# Reading a nanobody interface on a spider fibronectin type-III protein

The starting design is a 125-residue nanobody that sets two loops, CDR2 and CDR3, against a fibronectin type-III domain-containing protein from Araneoidea. All structures and outcomes here are computed rather than measured, so read every effect on binding as a prediction.

Target sequence: MNSFGKEVILSAEPAEISVDSVEALDSRTALLRWSLEYKGNLPIKRYHLQMKNYSTGGADWLDMDDKISANATSYTVRYLAPAVTYGFQLAAVNEAGHSNWEAKNLTMPADASYDTSKLQMMNLCGGAYR

Starting nanobody: QVQLQESGGGLVQAGGSLRLSCAASGHTSSILIMGWFRQAPGKEREFVGAINFLMNYTSYADSVKDRFTISRDNAKNTVYLEMNNLKPEDTAVYYCAALKMLTNEPEEEDEYDYWGQGTQVTVSS

The two are predicted to dock like this:
Amino acid sequence: MNSFGKEVILSAEPAEISVDSVEALDSRTALLRWSLEYKGNLPIKRYHLQMKNYSTGGADWLDMDDKISANATSYTVRYLAPAVTYGFQLAAVNEAGHSNWEAKNLTMPADASYDTSKLQMMNLCGGAYR
Amino acid sequence: QVQLQESGGGLVQAGGSLRLSCAASGHTSSILIMGWFRQAPGKEREFVGAINFLMNYTSYADSVKDRFTISRDNAKNTVYLEMNNLKPEDTAVYYCAALKMLTNEPEEEDEYDYWGQGTQVTVSS
Repeated sequence: MNSFGKEVILSAEPAEISVDSVEALDSRTALLRWSLEYKGNLPIKRYHLQMKNYSTGGADWLDMDDKISANATSYTVRYLAPAVTYGFQLAAVNEAGHSNWEAKNLTMPADASYDTSKLQMMNLCGGAYR
Repeated sequence: QVQLQESGGGLVQAGGSLRLSCAASGHTSSILIMGWFRQAPGKEREFVGAINFLMNYTSYADSVKDRFTISRDNAKNTVYLEMNNLKPEDTAVYYCAALKMLTNEPEEEDEYDYWGQGTQVTVSS
């Protein structure tokens, strides 16, 4: 045990996380993966995920899940729209607050199956897809 | 607080169509997701579908996919469930529910904070 005095770390140091990837699993589902680069000087209690839809022009960050388990290293986001760009940002939370937000964007692939809501130039008269 | 009121239920023959409405009142501007659930006699309440107001997506249970459509009237605090090609197994009390937060599990009834009283749909053969 190395003790050079009675220095106490009184300030909470934020965790440092890295969002390692955000990748589409299909046209409506994304997988976010992260790692904890530095846990700070207090235990991580949970992760907080927010989302933004860039196709709506300057939309605010909205809560997706603010109780993600401290043990989690990935999160599956469902029910996304094809061909839309989303932002995802994650923070680790401890008793003193949260880390900086770490963000990545993902543009969802176009729906490979038929879908009348897709941004095809014409309606159903010539836009068959599966 | 949010109050939800379903309407439009009734008796319809198999193969027919019916449109349910769910009117929201109170502090509705913060609603992000609305869902439809149903409970047949002697069965547990089950997911029918949901609409996300922000991401403009809809999702449906497999049993009603391609037959049911959820839509929203942007000028009103109302969502609709359009039910086509109805079958006797669609007979149930239909409930709408609302949530003021995004969720990865809109099919889970425990996610929803506000519930309507339900409306009866009966499909005769």

Numbering runs sequentially along each chain, without an antibody scheme. CDR2 covers the target's Met51, Leu62 and Tyr86 in strands, and Tyr79 and Leu80 in a loop. CDR3 lies along target residues 62–65 and 75–79. Every change is in the nanobody and is made to the working design, the best so far.

## L102F

Q: Leu102 in CDR3 rests against the target's Leu62, Asp63 and Met64. What does phenylalanine do here?

A: The variant is a poorer predicted binder, with no reliable placement on the target. The ring may keep the hydrophobic character but not fit the space.

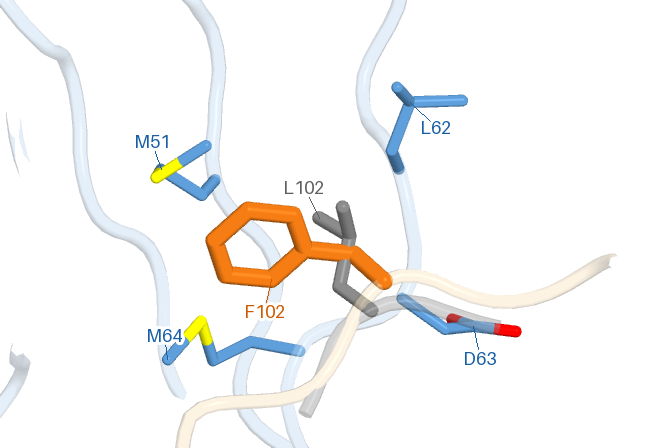
L102F near target Met51, Leu62, Asp63 and Met64, with the old side chain gray, the new one orange and target residues blue. Each close-up shows one of several predicted models, with close polar atoms joined by dashes; only those that persist from model to model count as bonds in the text.

## L102Y and P106S

Q: Leu102 meets target residues 62–64, and Pro106, also in CDR3, leans on target Tyr79. What if they become tyrosine and serine?

A: Computed binding goes down, and the pose is uncertain. Ring bulk or a looser loop could be responsible; the pair cannot tell us which.

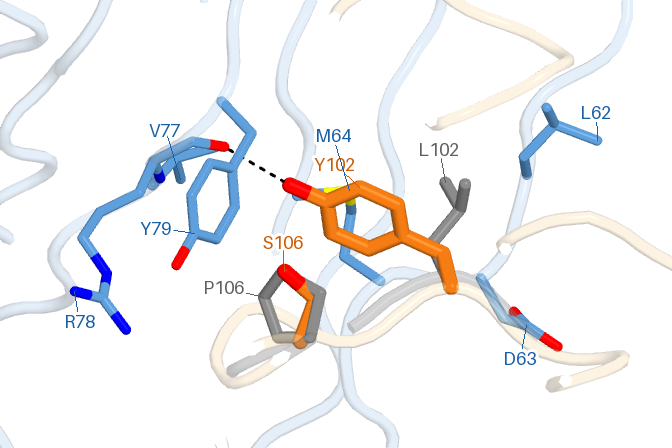
L102Y and P106S with target residues 62–64 and 77–79.

## L102I

Q: Isoleucine is an isomer of leucine. How does it serve in Leu102's place against target residues 62–64?

A: The modelled interface deteriorates, leaving no trustworthy pose. Isoleucine branches closer to the backbone, which suggests that shape matters here beyond size and hydrophobicity. The starting design remains the working design.

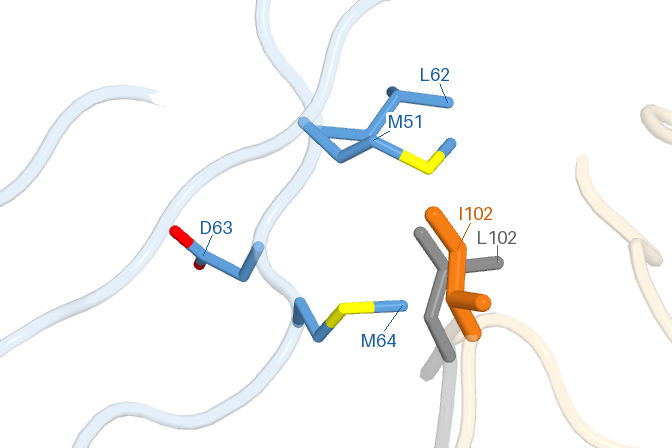
L102I with target Met51, Leu62, Asp63 and Met64.

## P106D

Q: What follows when Pro106, lying against target Tyr79, becomes aspartate?

A: We expect a weaker binder, and its position on the target is unresolved. A small charged group is probably a poor partner for the aromatic ring, and proline's backbone restraint is gone too.

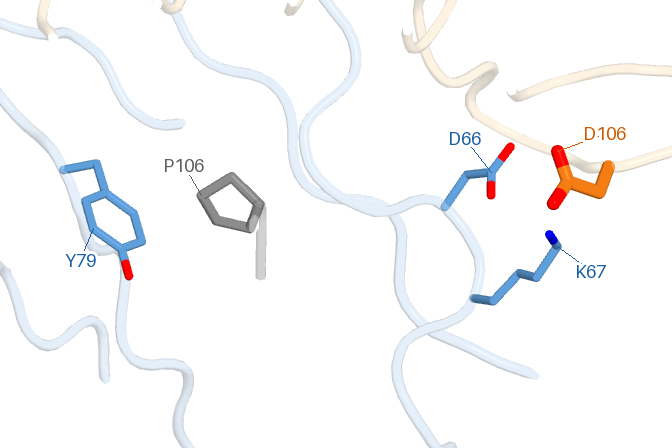
P106D laid onto the earlier pose, with target Asp66, Lys67 and Tyr79.

## E107R

Q: Glu107 in CDR3 forms a salt bridge with target Arg78. What does an arginine make of this position?

A: The change is predicted to destabilize the complex. No dependable pose emerges, plausibly because an attraction has become a repulsion between positive charges.

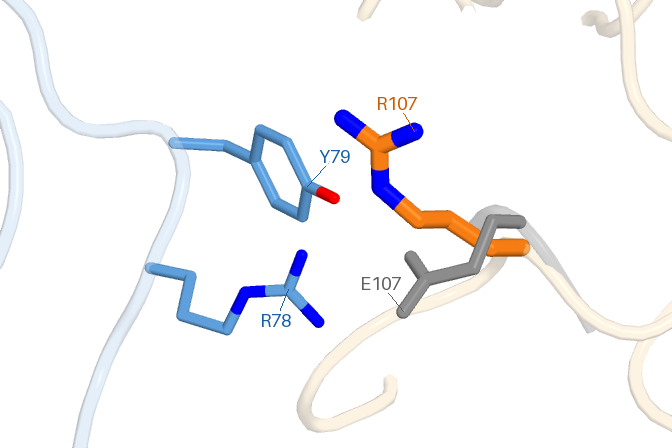
E107R laid onto the earlier pose, with target Arg78 and Tyr79.

## M55W

Q: Met55 in CDR2 sits among the target's Met51, Leu80 and Tyr86. What happens with tryptophan?

A: Computed binding goes up sharply, and this becomes the working design. Trp55 keeps those partners and also reaches target Asn53 and Met64. Its broad ring probably fills this largely hydrophobic patch more completely. Elsewhere, the nanobody's Asn104 gains a hydrogen bond to target Tyr75, though it packs less against Arg78, and the nanobody's Met101 leaves target Asp63.

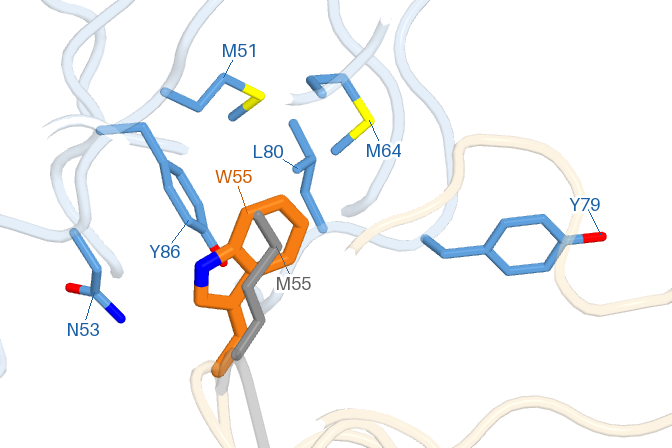
M55W with target Met51, Asn53, Met64, Tyr79, Leu80 and Tyr86.

## E107P

Q: With Trp55 in place, Glu107 pairs with target Arg78 and hydrogen-bonds to Tyr79. How does proline compare?

A: It gives a much poorer predicted binder that cannot be placed with confidence. Proline can make neither interaction and may bend the loop. Both replacements of Glu107 point to the value of its negative charge.

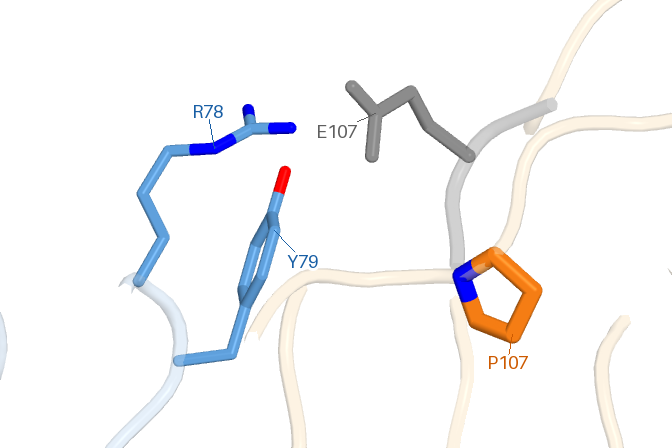
E107P laid onto the earlier pose, with target Arg78 and Tyr79.

## L102W and P106E

Q: Leu102 now touches target Leu62 and Met64, while Pro106 still meets Tyr79. What about tryptophan and glutamate, respectively?

A: The modelled interface deteriorates badly, and the pose is in doubt. The pair repeats two earlier themes, a ring at 102 and an acid at 106, and either could be at fault.

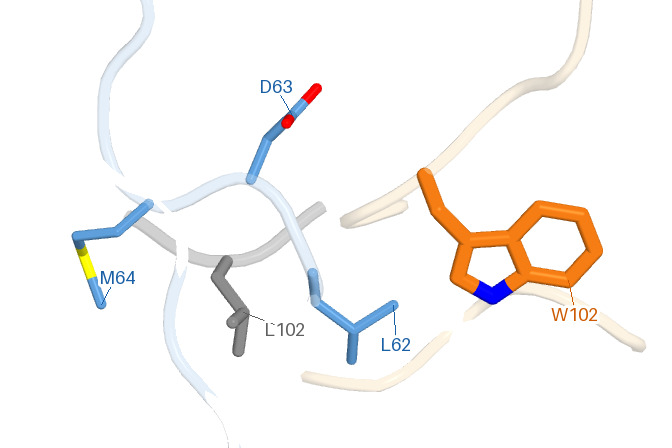
L102W laid onto the earlier pose, with target Leu62, Asp63 and Met64.

## S59R

Q: Ser59 in CDR2 touches target Tyr79. What does the longer, charged arginine bring?

A: This variant is expected to be a far weaker binder. Arg59 keeps that contact and adds a hydrogen bond to Tyr79, but its charge lands close to target Arg78. Repulsion likely outweighs the new bond. The nanobody's Trp55 also trades target Asn53 and Met64 for Ala81, and its Leu102 loses target Leu62.

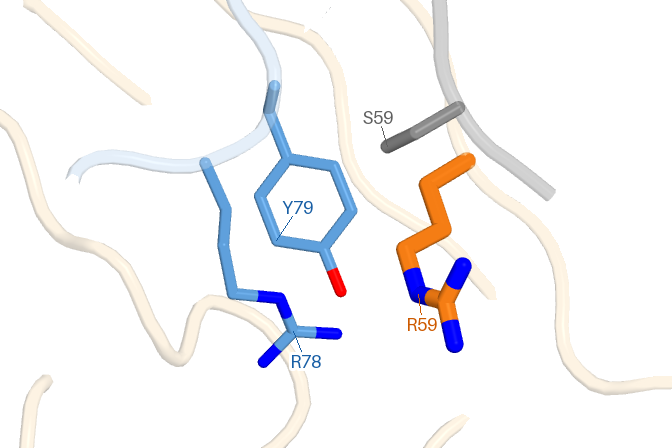
S59R with target Arg78 and Tyr79.

## Y57F and L102Q

Q: Tyr57 in CDR2 lies against target Tyr79 and hydrogen-bonds to its backbone; Leu102 meets target Leu62 and Met64. What if they become phenylalanine and glutamine?

A: Computed binding falls steeply, with no convincing pose. One change removes a bonding hydroxyl and the other puts a polar amide against hydrophobic partners, but their effects cannot be separated.

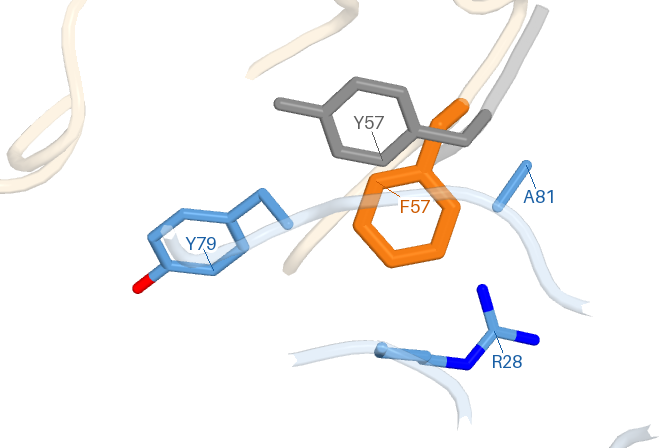
Y57F with target Arg28, Tyr79 and Ala81.

## L54Q and M101N

Q: Leu54 in CDR2 touches target Leu62, while Met101 in CDR3 has no lasting target contact. How do glutamine at 54 and asparagine at 101 fare?

A: Together they are predicted to stabilize the complex, and both join Trp55 in the working design. Gln54 still meets Leu62, and its backbone hydrogen-bonds to target Asn53. Asn101 finds no consistent partner, and Trp55 loses target Met64. The new bond may help, as may a polar residue at 101, but neither change is tested alone against the Trp55 design.

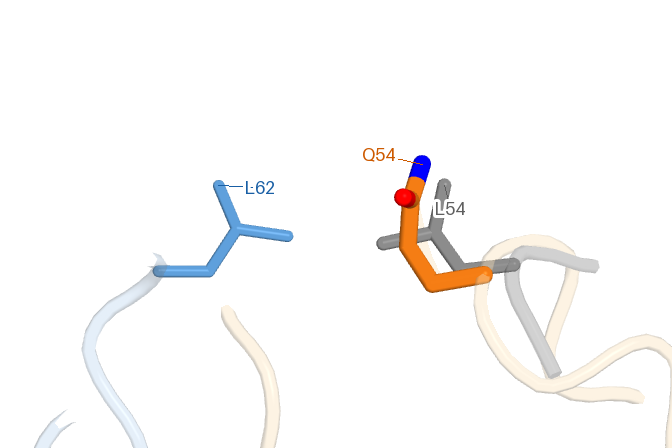
L54Q with target Leu62.

## Q54L and W55M

Q: Gln54 engages target Asn53 and Leu62, and Trp55 contacts Met51, Asn53, Leu80 and Tyr86. What if leucine and methionine return while Asn101 stays?

A: The result is a far poorer predicted binder. Leu54 touches target Thr56 instead, Met55 retains only Met51, and the nanobody's Tyr57 loses its hold on target Arg28, Leu80 and Ala81. Positions 54 and 55 seem to seat CDR2, and Asn101 does not make up for reverting them.

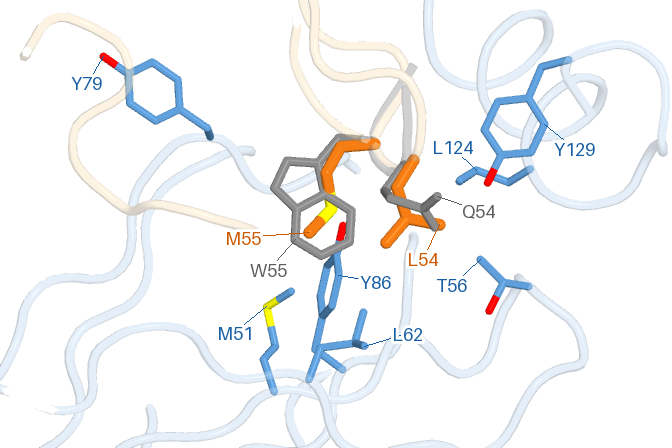
Q54L and W55M, the old binder laid onto the new pose, with target Met51, Thr56, Leu62, Tyr79 and Tyr86 among the residues drawn.

## N104M and E105Q

Q: In CDR3, Asn104 hydrogen-bonds to target Tyr75 and the backbone of Thr76 and Arg78, while Glu105 only grazes Arg78. What do methionine at 104 and glutamine at 105 do?

A: They are predicted to destabilize the complex severely, and no credible pose remains. Methionine cannot reproduce the amide's hydrogen bonds, a likely cause, although the lost charge at 105 may contribute.

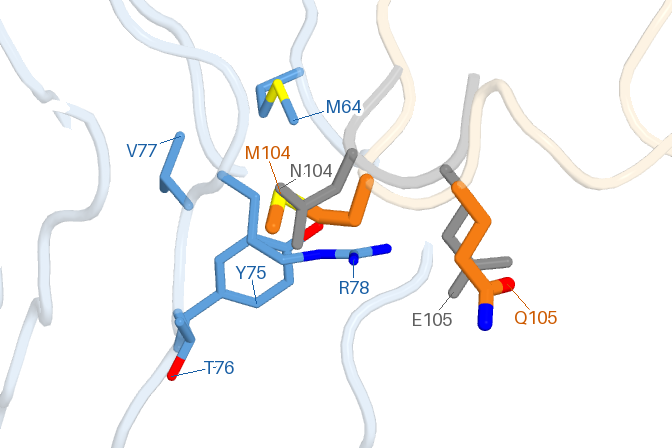
N104M and E105Q with target Met64 and residues 75–78.

## Y57I and P106M

Q: Tyr57 now hydrogen-bonds to target Arg28 and spreads over residues 79–82; Pro106 rests on target Tyr79. What about isoleucine at 57 and methionine at 106?

A: Computed binding is about level, and the working design stays. The pose shifts: Ile57 keeps only target Arg28 and Ala81, without the hydrogen bond, and Met106 meets Tyr79. The nanobody's Asn104 loses its bond to target Tyr75 but settles against Arg78. The contacts do not explain why the losses cost so little. Still, neither Tyr57 nor Pro106 appears indispensable.

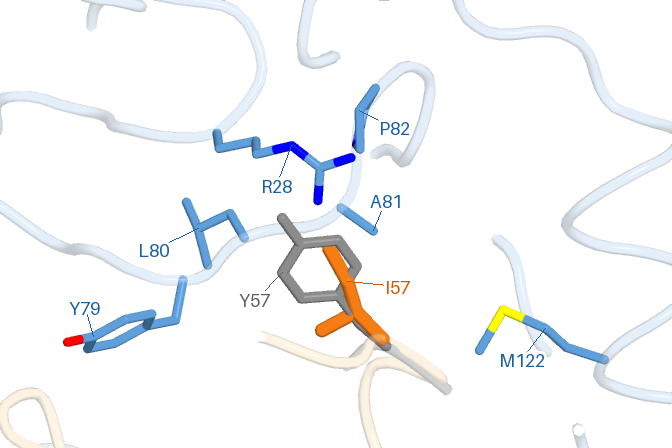
Y57I, the old binder laid onto the new pose, with target Arg28, residues 79–82 and Met122.

## N104S

Q: Asn104 bonds to target Tyr75 and the backbone of Thr76 and Arg78. How does the shorter, still polar serine compare?

A: It is expected to be a much weaker binder. Ser104 keeps the backbone bonds and touches target Val77, but loses Tyr75 entirely. In CDR2, Gln54 loses its bond to target Asn53, and Tyr57 leaves target Pro82. Asparagine's reach probably helps position the whole interface.

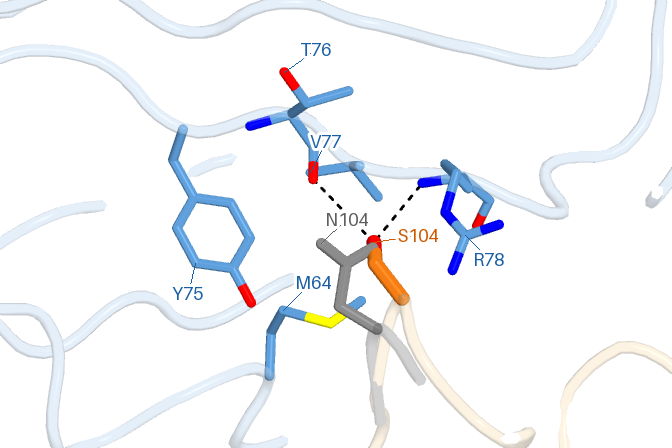
N104S with target Met64 and residues 75–78.

## What this target wants

The best design carries L54Q, M55W and M101N. It is a far better predicted binder than the start, with moderate confidence in its modelled interface.

Final sequence: QVQLQESGGGLVQAGGSLRLSCAASGHTSSILIMGWFRQAPGKEREFVGAINFQWNYTSYADSVKDRFTISRDNAKNTVYLEMNNLKPEDTAVYYCAALKNLTNEPEEEDEYDYWGQGTQVTVSS

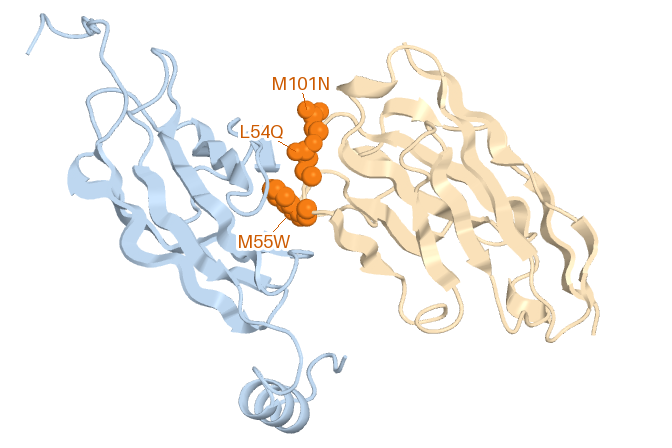
The final complex, target pale blue and nanobody pale orange, with side chains that differ from the start as orange spheres.

In CDR2, the predictions favor a large aromatic, tryptophan, at 55 against the target's Met51, Leu80 and Tyr86. Glutamine at 54 is favored as a pair with asparagine at 101. In CDR3, they favor leucine at 102 against target residues 62–64, asparagine at 104 to bond along Tyr75 to Arg78, and glutamate at 107 opposite Arg78. Nanobody positions 57 and 106 allow some freedom, accepting isoleucine and methionine together.

The predictions argue against positive charge at 59 or 107 near target Arg78, proline at 107, an acid at 106, rings or early branching at 102, and shortening the side chain at 104.